Predicted effects of mutations in a nanobody against a MafI family immunity protein

The binder covers a surface of the MafI family immunity protein from Enterobacteriaceae where the faces of several helices meet two loop regions. The patch is mostly small and apolar, with one exposed aromatic ring and a scattering of charged and polar groups around it. The binder is a nanobody of 115 residues. Structures and binding outcomes alike were computed, not measured, so experiments might show something different.

Target sequence: MMGARVKAFGARFFGRVDAERLQFAIDYVDYNESGLAFETICDYLIEMDAPLSEEEYRLAEELYRDMEMKWGGSCLKFMKAQIVTGNLAQQS

Starting nanobody sequence: QVQLQESGGGLVQAGGSLRLSCAASGSVSSKYVMTWYRQAPGKQREWVATMLSDGSTYYASSVEGRFTLSRDNAKNTVYLQMNSLKPEDTAVYYCNLQQGYSGYWGQGTQVTVSS

This is the structural model for those sequences.
């Protein structure tokens, strides 16, 4: 179920980005807006310069592909630059 | 105004089980998100599992099917039941609690899985 996959993706980032904004984004899934939820999560990861693992980047690529999104792929380019080899849960 | 205390770590043989606890004290709401991370020495801190405020649970692929989150709201405690443990599960496990605008971290508990 696509909504559950988007929630699972977003759930990883508690402790890395603003929790209120992240929860707000995840909640879009409950309104049958999984595409919007995914886009919003990605936007917040970029805005807050969240550290990402390579696995998390690949999950985002898979979600983008599997949701058949027609635009917005520029988020993936910016997120690719945020892949780190260390401190994933660094608080700002 | 929340303090978290992890417990339940220790040394266990491969194939064994441990139950970690993350107990929250202070001004704990009924709506919080609890996330477990783990970190082995010299390695990247790794996401393990999350329980959202509605009780839904999500797991890293490396632990899915072996680890289970549960919650005791009367004690403001979230448990991580770890079964079929492997040497690669060896790490310090940290819990994070998010409620409203605030996030809190525990001190960590060491899990060591011997072969």
């Amino acid at each position: 179920m696509m909504g559950a996959r988007v929630k699972a993706f977003g759930a990883r980032f508690f402790g890395r980005v603003d929790a209120e904004r992240l929860q707000f984004a995840i909640d879009y899934v409950d309104y049958n807006e999984s595409g919007l939820a995914f886009e919003t999560i990605c936007d917040y990861l970029i805005e807050m310069d969240a550290p990402l693992s390579e696995e998390e980047y690949r999950l985002a690529e898979e979600l983008y592909r599997d949701m058949e999104m027609k635009w917005g792929g520029s988020c993936l380019k910016f997120m690719k630059a945020q892949i780190v080899t260390g401190n994933l849960a660094q608080q700002s | 105004q929340v303090q978290l205390q992890e417990s339940g770590g220790g040394l266990v043989q491969a194939g064994g089980s441990l139950r970690l606890s993350c107990a929250a004290s202070g001004s704990v709401s009924s709506k919080y998100v609890m996330t477990w991370y783990r970190q082995a020495p010299g390695k990247q801190r790794e996401w393990v599992a999350t329980m959202l405020s509605d009780g839904s649970t999500y797991y890293a692929s490396s632990v899915e099917g072996r680890f289970t989150l549960s919650r005791d709201n009367a004690k403001n405690t979230v448990y991580l039941q770890m079964n079929s443990l492997k040497p690669e599960d060896t790490a310090v496990y940290y819990c994070n609690l998010q409620q409203g605008y605030s996030g809190y971290w525990g001190q960590g508990t060491q899990v060591t899985v011997s072969s």

Residues were numbered sequentially along each chain. In the starting model, Tyr58 of the binder's CDR2 lay over target Lys7, Ala8 and Ala11, while binder Val33, Leu52 and Gln98 surrounded target Phe14. Binder Tyr101 hydrogen-bonded to target Glu20. From the framework, the Tyr37 side chain hydrogen-bonded to target Arg16 and to the backbone of Arg12 and Phe14, and Trp105 packed against Gly15 and Ala89. Each mutant below was compared with the best design so far, called the parent.

The first mutant combined p.Asp54Tyr, p.Tyr58Arg and p.Gln98Arg. Predicted binding to the target dropped, and the parent was kept. In the parent, Tyr58 packed on target Lys7, Ala8 and Ala11, Gln98 packed on Phe14 and Ala19, and Asp54 only grazed Lys7. The mutant's pose was too uncertain for new contacts to be read. A likely factor was charge, since Arg58 would place a second positive group beside Lys7, but the three mutations were not separated.

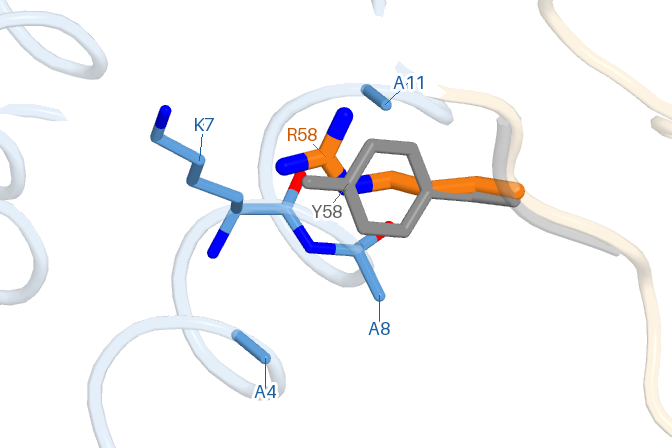
Close-up of p.Tyr58Arg near target Ala4, Lys7, Ala8 and Ala11, with the old side chain gray, the new one orange and the target's residues blue; the variant is laid onto the earlier design's pose. Throughout, dashed lines are the polar contacts of just the one model drawn; the text goes by what most predictions agree on, which may be fewer bonds.

The second mutant carried p.Leu52Phe alone. Its modelled grip on the target was looser than before, so the parent stayed in place. Leu52, in CDR2, had packed on target Phe14; the model offered no reliable placement for Phe52. The larger, rigid ring may have fitted poorly where the leucine had sat.

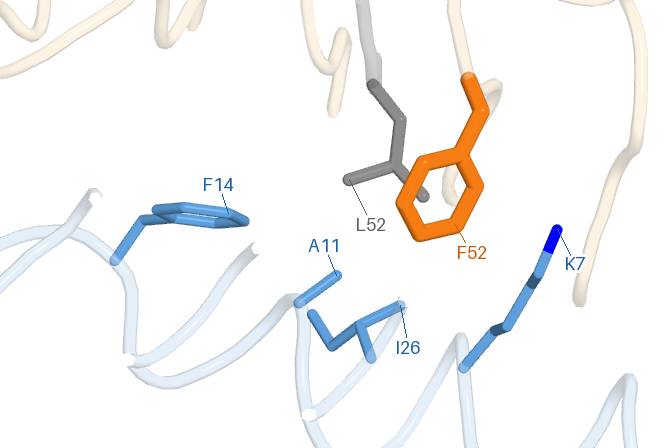
Close-up of p.Leu52Phe with target Lys7, Ala11, Phe14 and Ile26.

The third mutant combined p.Val33Ser, p.Asp54Tyr and p.Tyr58Lys. Together they were predicted to make the binder less sticky toward the target, and the parent was retained. Val33, in CDR1, had packed on target Phe14, and Tyr58 on Lys7, Ala8 and Ala11, while Asp54 made only slight contact with Lys7. None of the replacements could be placed with confidence. Lys58 would again bring positive charge toward target Lys7, a plausible contributor, though the other two changes may have mattered as much.

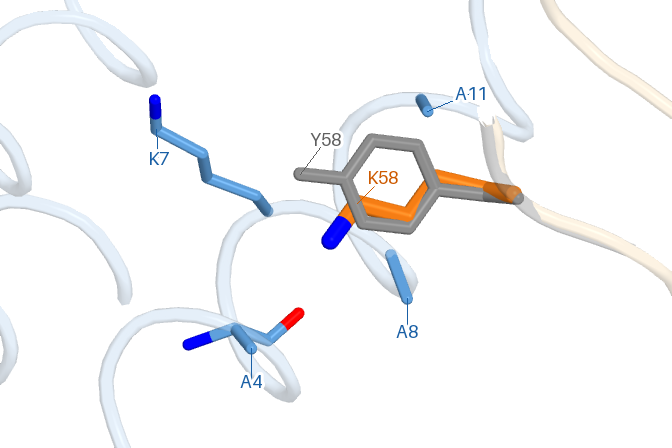
Close-up of p.Tyr58Lys near target Ala4, Lys7, Ala8 and Ala11, with the variant laid onto the earlier design's pose.

The fourth mutant carried p.Asn96Gly in CDR3. With it in place, the binder was predicted to outbind the parent, and it became the new parent. Asn96 had touched target Phe14, Gly15 and Gln91 only lightly, and Gly96 held no steady contact. Elsewhere, binder Tyr37 lost its hydrogen bond to the backbone of Phe14 and its packing on Ala89, and Trp105 lost Gly15. The contacts therefore do not explain the gain; removing a polar side chain from beside Phe14 may have helped.

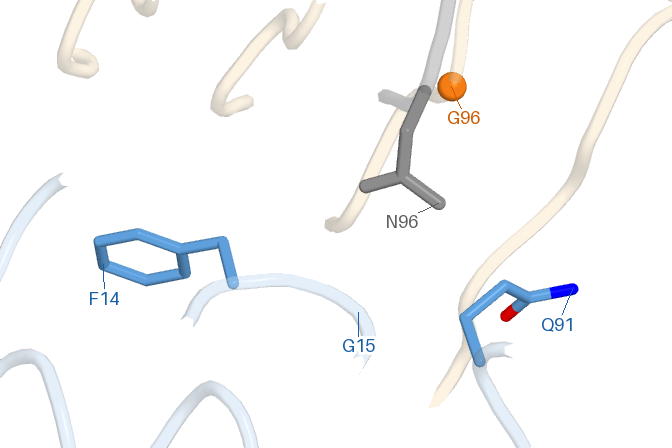
Close-up of p.Asn96Gly with target Phe14, Gly15 and Gln91.

The fifth mutant paired p.Tyr58Arg with p.Gly100Ala. Its predicted binding fell far below that of the parent, which was kept. Tyr58 had covered target Lys7, Ala8 and Ala11, and Gly100, in CDR3, had brushed Ala19 and Glu20. The new contacts could not be resolved. Positive charge close to Lys7 again offers a reasonable partial explanation, but the pair does not show how much either mutation contributed.

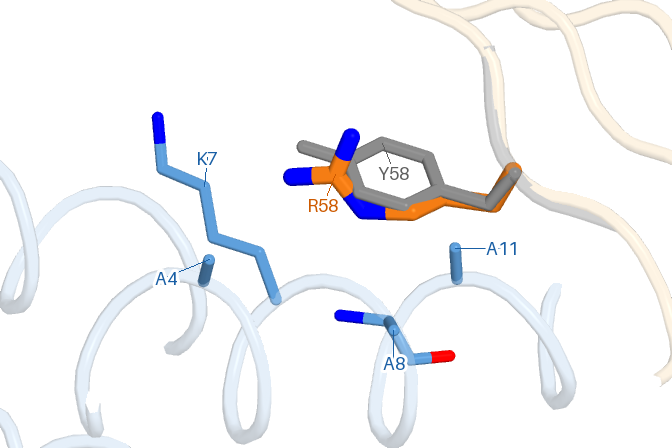
Close-up of p.Tyr58Arg near target Ala4, Lys7, Ala8 and Ala11, with the variant laid onto the earlier design's pose.

The sixth mutant paired p.Val33Tyr with p.Gly103Tyr. Engineered into the parent, the two were predicted to preserve binding, and the parent was not replaced. Tyr33 kept the packing on target Phe14 and extended it to Ala19 and Gln23. Tyr103 packed on Gly15, where Gly103 had only skimmed Gln91 and Ser92. Binder Gln98 gained side-chain hydrogen bonds to the backbone of Gly15 and Val17 but gave up Phe14, and Trp105 lost Gln91. The gains and losses may have offset one another.

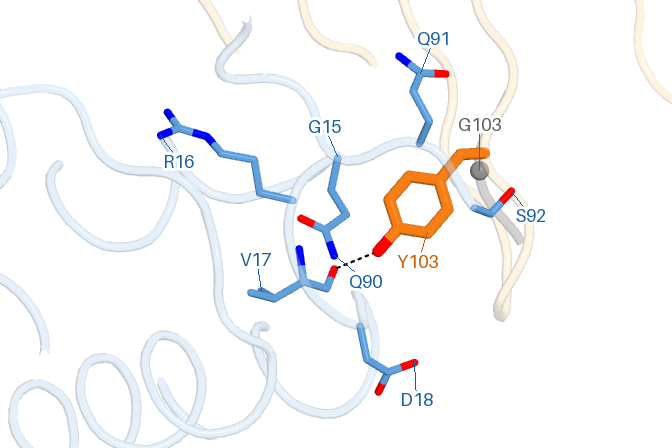
Close-up of p.Gly103Tyr with target Gly15, Arg16, Val17, Asp18, Gln90, Gln91 and Ser92.

The seventh mutant paired p.Val28Ile with p.Gly96Asn, the latter restoring the starting residue at position 96. Predicted binding to the target dropped sharply, and the parent was kept. Neither Val28, in CDR1, nor Gly96 had held a steady contact, and the new side chains had no dependable placement. The return of a polar side chain near Phe14 may have contributed, in line with the earlier single change at this position, but the size of the loss remains unexplained.

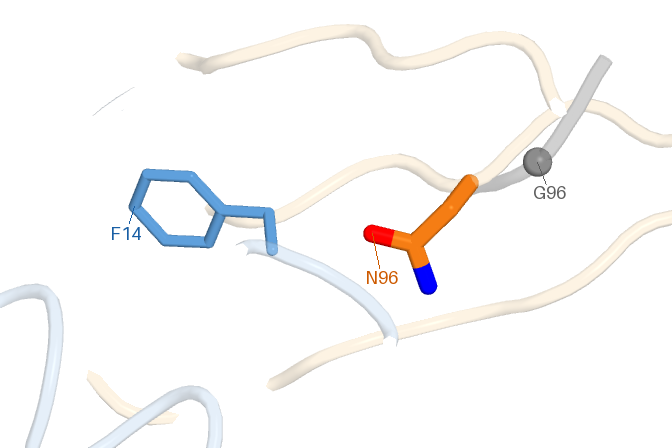
Close-up of p.Gly96Asn with target Phe14.

The eighth mutant carried p.Gly103Ser alone. Its modelled grip on the target was tighter than before, and it became the parent. Gly103 had lightly touched target Gln91 and Ser92; Ser103 instead made a light contact with Gly15. Binder Tyr37 packed on Ala89 and Trp47 on Ala11, while Trp105 lost Gln91. The serine itself did little, so the benefit may have come through the regained framework packing.

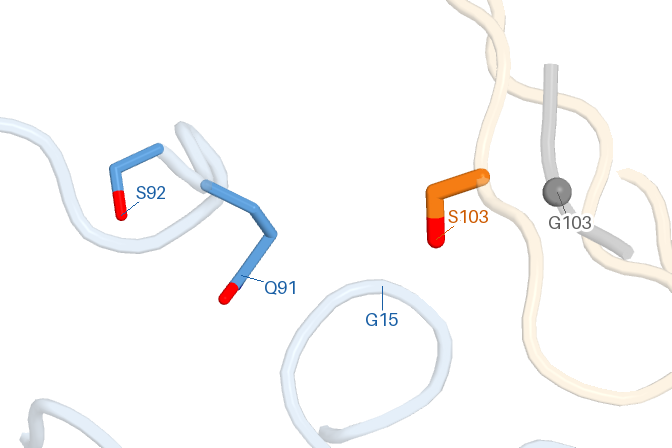
Close-up of p.Gly103Ser with target Gly15, Gln91 and Ser92.

The ninth mutant carried p.Tyr58Trp alone. It was predicted to leave the binder less sticky toward the target, and the parent was retained. Trp58 kept the packing on target Lys7, Ala8 and Ala11 and added Ala4, so the listed contacts do not account for the loss.

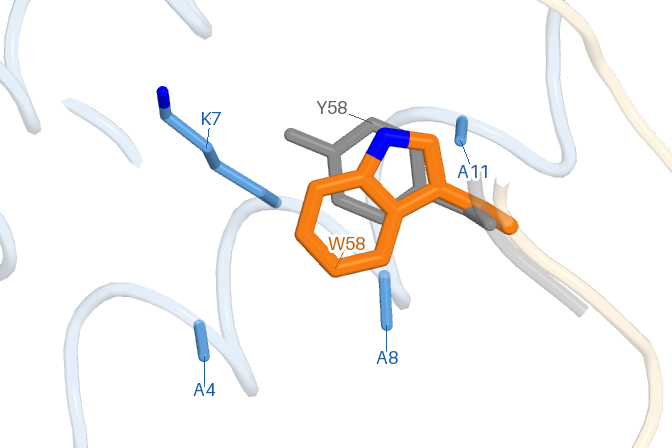
Close-up of p.Tyr58Trp with target Ala4, Lys7, Ala8 and Ala11.

The tenth mutant paired p.Gln98Arg with p.Tyr101Trp. With both in place, the binder was predicted to underperform the parent by a wide margin, and the parent stayed. In the parent, Gln98 packed on target Phe14 and Gly15, and Tyr101 on Asp18. No trustworthy arrangement emerged for either replacement. Both new side chains were larger, which may have strained this part of CDR3, but their effects cannot be divided.

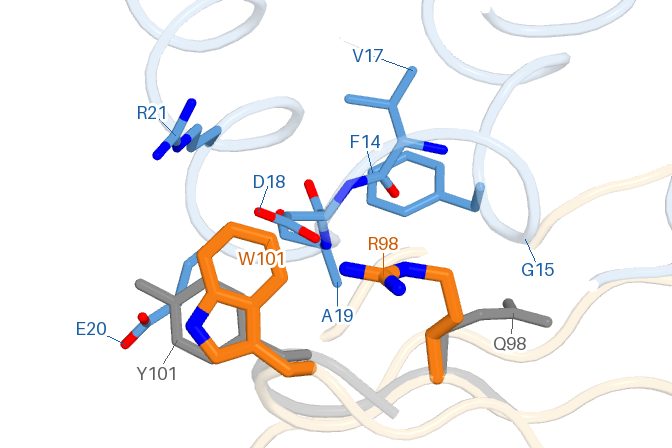
Close-up of p.Gln98Arg and p.Tyr101Trp near target Phe14, Gly15, Val17, Asp18, Ala19, Glu20 and Arg21, with the variant laid onto the earlier design's pose.

The eleventh mutant combined p.Tyr58Thr, p.Tyr101His and p.Ser103Gly. Its predicted binding fell far short of the parent's, and it was not carried forward. Tyr58 had covered target Lys7, Ala8 and Ala11, Tyr101 had packed on Asp18, and Ser103 had only touched Gly15. The mutant's contacts were too uncertain to interpret. Thr58 is much smaller than tyrosine and lacks an aromatic ring, so lost coverage was one probable cause among three changes.

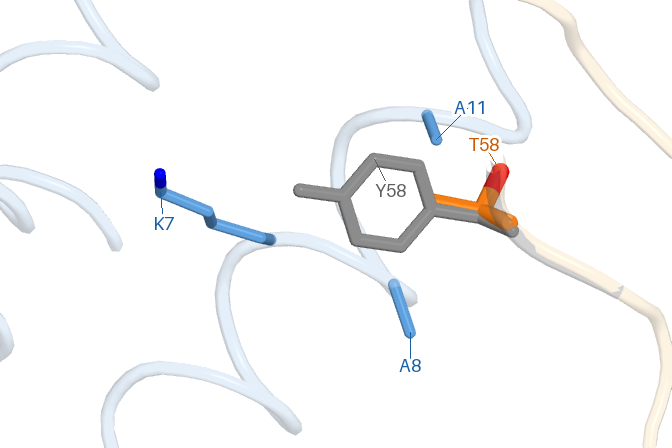
Close-up of p.Tyr58Thr near target Lys7, Ala8 and Ala11, with the variant laid onto the earlier design's pose.

The twelfth mutant combined p.Ser53Tyr, p.Gly96Leu and p.Tyr101Lys. Together they were predicted to preserve binding, leaving the parent unchanged. Tyr53, in CDR2, packed on target Gln23, where Ser53 had made no steady contact. Leu96 lightly met Phe14 and Gly15, and Lys101 lightly met Glu20 after Tyr101's packing on Asp18 was lost. Binder Gln98 left Gly15, and binder Asp54 came close to target Asp30. That approach of like charges may have offset some of the new contact.

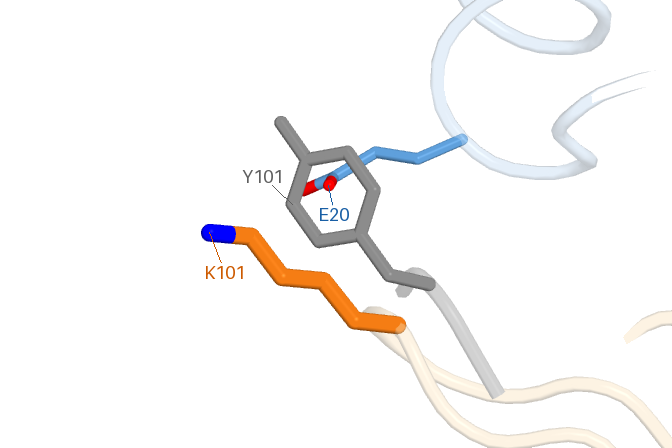
Close-up of p.Tyr101Lys with target Glu20, with the old binder laid onto the new pose.

The thirteenth mutant combined p.Val33Ile, p.Gly96Leu and p.Tyr101Lys. Predicted binding to the target rose, and this mutant became the parent. Ile33 kept the packing on target Phe14, and Leu96 made light contact with Phe14 and Gly15. Lys101 exchanged Tyr101's packing on Asp18 for a salt bridge with Glu20. Binder Thr50 gained packing on Phe14, while Gln98 lost Gly15. The opposite charges of Lys101 and Glu20 offer a sensible partial reason, but the three mutations share the result.

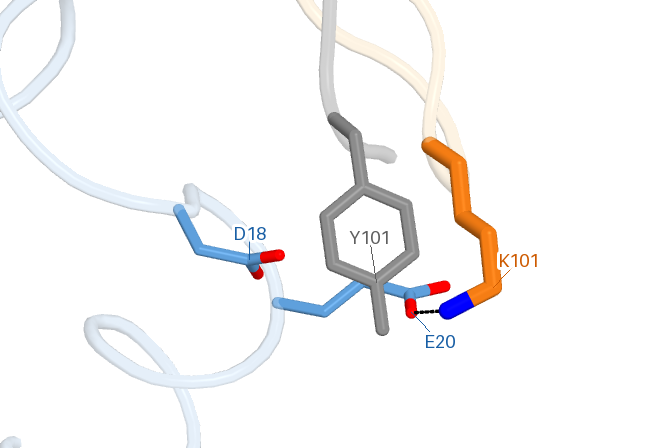
Close-up of p.Tyr101Lys with target Asp18 and Glu20.

The fourteenth mutant carried p.Gly100Tyr alone. Its modelled grip on the target was much looser than before, and the parent was kept. Gly100 had lightly touched target Glu20, and Tyr100 had no clear placement. A bulky side chain probably did not fit at this close point of CDR3.

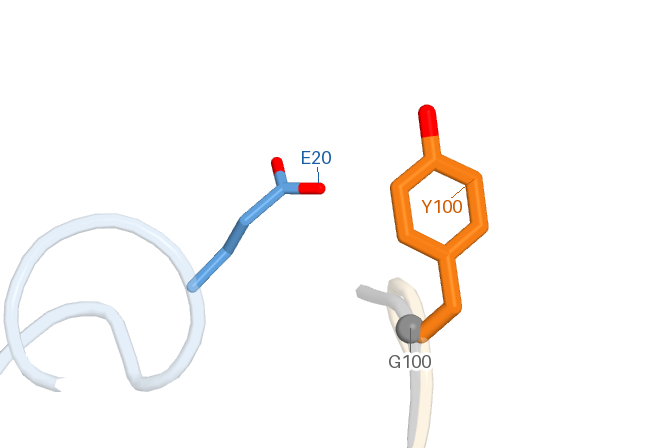
Close-up of p.Gly100Tyr with target Glu20.

The fifteenth mutant paired p.Ser53Tyr with p.Tyr58Trp. The pair was predicted to make the binder less sticky toward the target, and the parent was retained. Tyr53 packed on target Gln23, Trp58 added Ala4 to the contacts with Lys7, Ala8 and Ala11, and binder Trp105 gained Gln90. Contact increased while predicted binding weakened, so the interface offers no explanation.

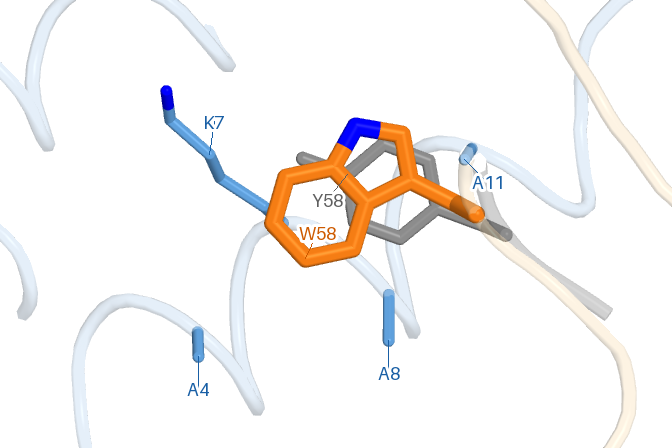
Close-up of p.Tyr58Trp with target Ala4, Lys7, Ala8 and Ala11.

The sixteenth mutant paired p.Gln98Thr with p.Gly100Ala. With both in place, the binder was predicted to match the parent, which was kept. Thr98 still packed on target Ala19, and Ala100 still lightly touched Glu20. Binder Gln44 gained packing on Ser53 of the target, while Thr50 lost Phe14. The small size of both new side chains may have let the loop keep its place.

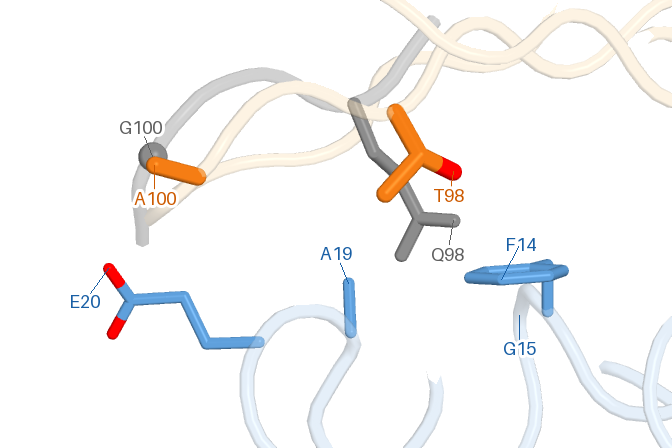
Close-up of p.Gln98Thr and p.Gly100Ala with target Phe14, Gly15, Ala19 and Glu20.

The seventeenth mutant paired p.Tyr58Trp with p.Gln98Gly. Its predicted binding outperformed the parent's, and it became the new parent. Trp58 packed on target Ala4, Lys7, Ala8 and Ala11, while Gly98 kept only a light touch on Ala19. Binder Leu52 gained packing on Ile26 and Ser53 a hydrogen bond to Gln23, although binder Asp54 again approached target Asp30. Trp58 had not helped on its own or beside Tyr53, so Gly98, or the combination, may have made the difference.

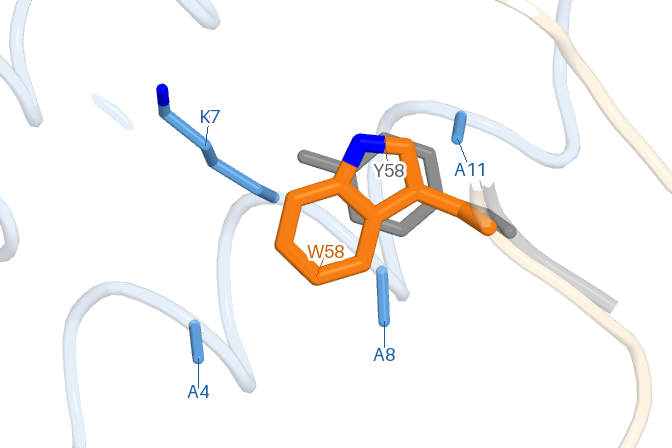
Close-up of p.Tyr58Trp with target Ala4, Lys7, Ala8 and Ala11.

The eighteenth mutant paired p.Gln99Glu with p.Ser103Gly. Engineered into the parent, the two were predicted to tighten binding, and the mutant was carried forward. Glu99 touched target Ala19 as lightly as Gln99 had, and Gly103 gave up Ser103's slight contacts with Gly15 and Ser92. Binder Ile33 gained packing on Gln23, and Lys101 gained a backbone-to-backbone hydrogen bond with Arg16 and packing on Val17. Gly100 lost its backbone hydrogen bond with Glu20. The improvement may have come through the shifted CDR3, but neither mutation can be credited alone.

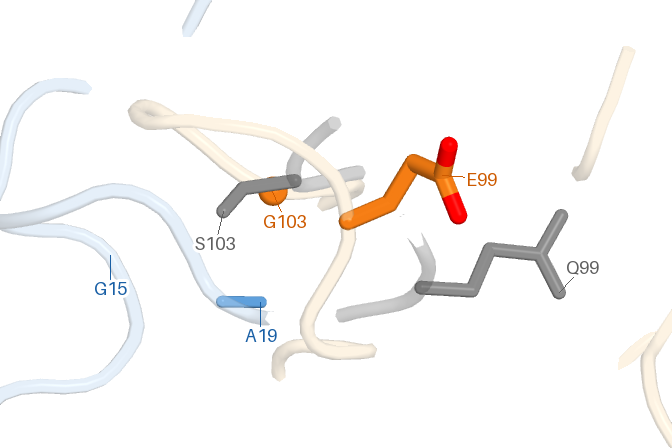
Close-up of p.Gln99Glu and p.Ser103Gly with target Gly15 and Ala19.

The nineteenth mutant paired p.Leu96Lys with p.Gly103Phe. Predicted binding to the target dropped sharply, and the parent was kept. Leu96 had packed on target Phe14 and Gly15, and Gly103 had no steady contact. Neither new side chain could be positioned reliably. Replacing apolar Leu96 with a charged residue probably cost the packing on Phe14, though Phe103 may also have contributed.

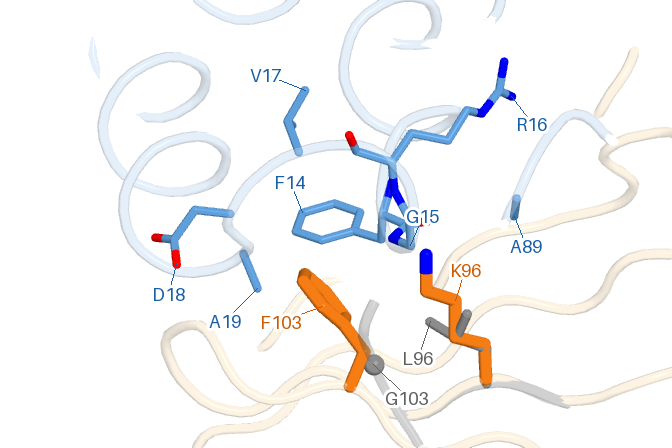
Close-up of p.Leu96Lys and p.Gly103Phe near target Phe14, Gly15, Arg16, Val17, Asp18, Ala19 and Ala89, with the variant laid onto the earlier design's pose.

The best design overall was therefore the eighteenth mutant, predicted to bind far better than the starting nanobody. It differed from the start by p.Val33Ile, p.Tyr58Trp, p.Asn96Leu, p.Gln98Gly, p.Gln99Glu and p.Tyr101Lys; position 103 had returned to glycine.

Final nanobody sequence: QVQLQESGGGLVQAGGSLRLSCAASGSVSSKYIMTWYRQAPGKQREWVATMLSDGSTWYASSVEGRFTLSRDNAKNTVYLQMNSLKPEDTAVYYCLLGEGKSGYWGQGTQVTVSS

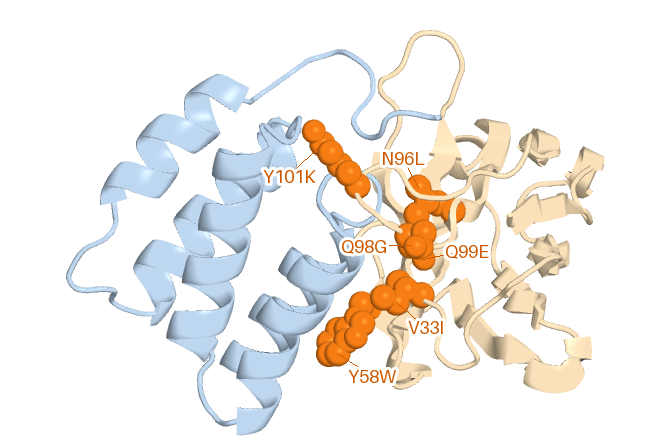
The whole final complex, with the target pale blue, the binder pale orange and the side chains that differ from the start shown as orange spheres.

For this target, the predictions favored an apolar cluster around target Phe14. Binder Leu52 suited it better than phenylalanine in a direct test. Isoleucine at 33 and leucine at 96 both appeared in improved combinations, whereas Ser33 and Lys96 appeared only in weakened ones. At position 58, a broad aromatic side chain suited the strip formed by Ala4, Lys7, Ala8 and Ala11. Arginine, lysine and threonine there always accompanied losses, and tryptophan helped only together with Gly98.

CDR3 favored small residues where it ran close to the target. Tyr100 was strongly unfavorable by itself, Arg98 appeared only in weakened combinations, and glycine or serine served at 103. Lysine at 101 suited the neighborhood of Glu20 and Val17, while tryptophan and histidine there came with large losses, always alongside other changes. The framework residues Tyr37, Gln44, Arg45, Trp47 and Trp105 supplied hydrogen bonds and packing along Ala11 to Phe14 and the loop from Val84 to Gln91. They were never mutated, so keeping them is the cautious choice. Binder Asp54 remained close to target Asp30, an apparent weakness, but tyrosine there appeared only in weakened combinations and the best replacement is unknown. Above all, the predictions advised against extra positive charge beside Lys7, bulk at Gly100, and judging a mutation by added contact alone.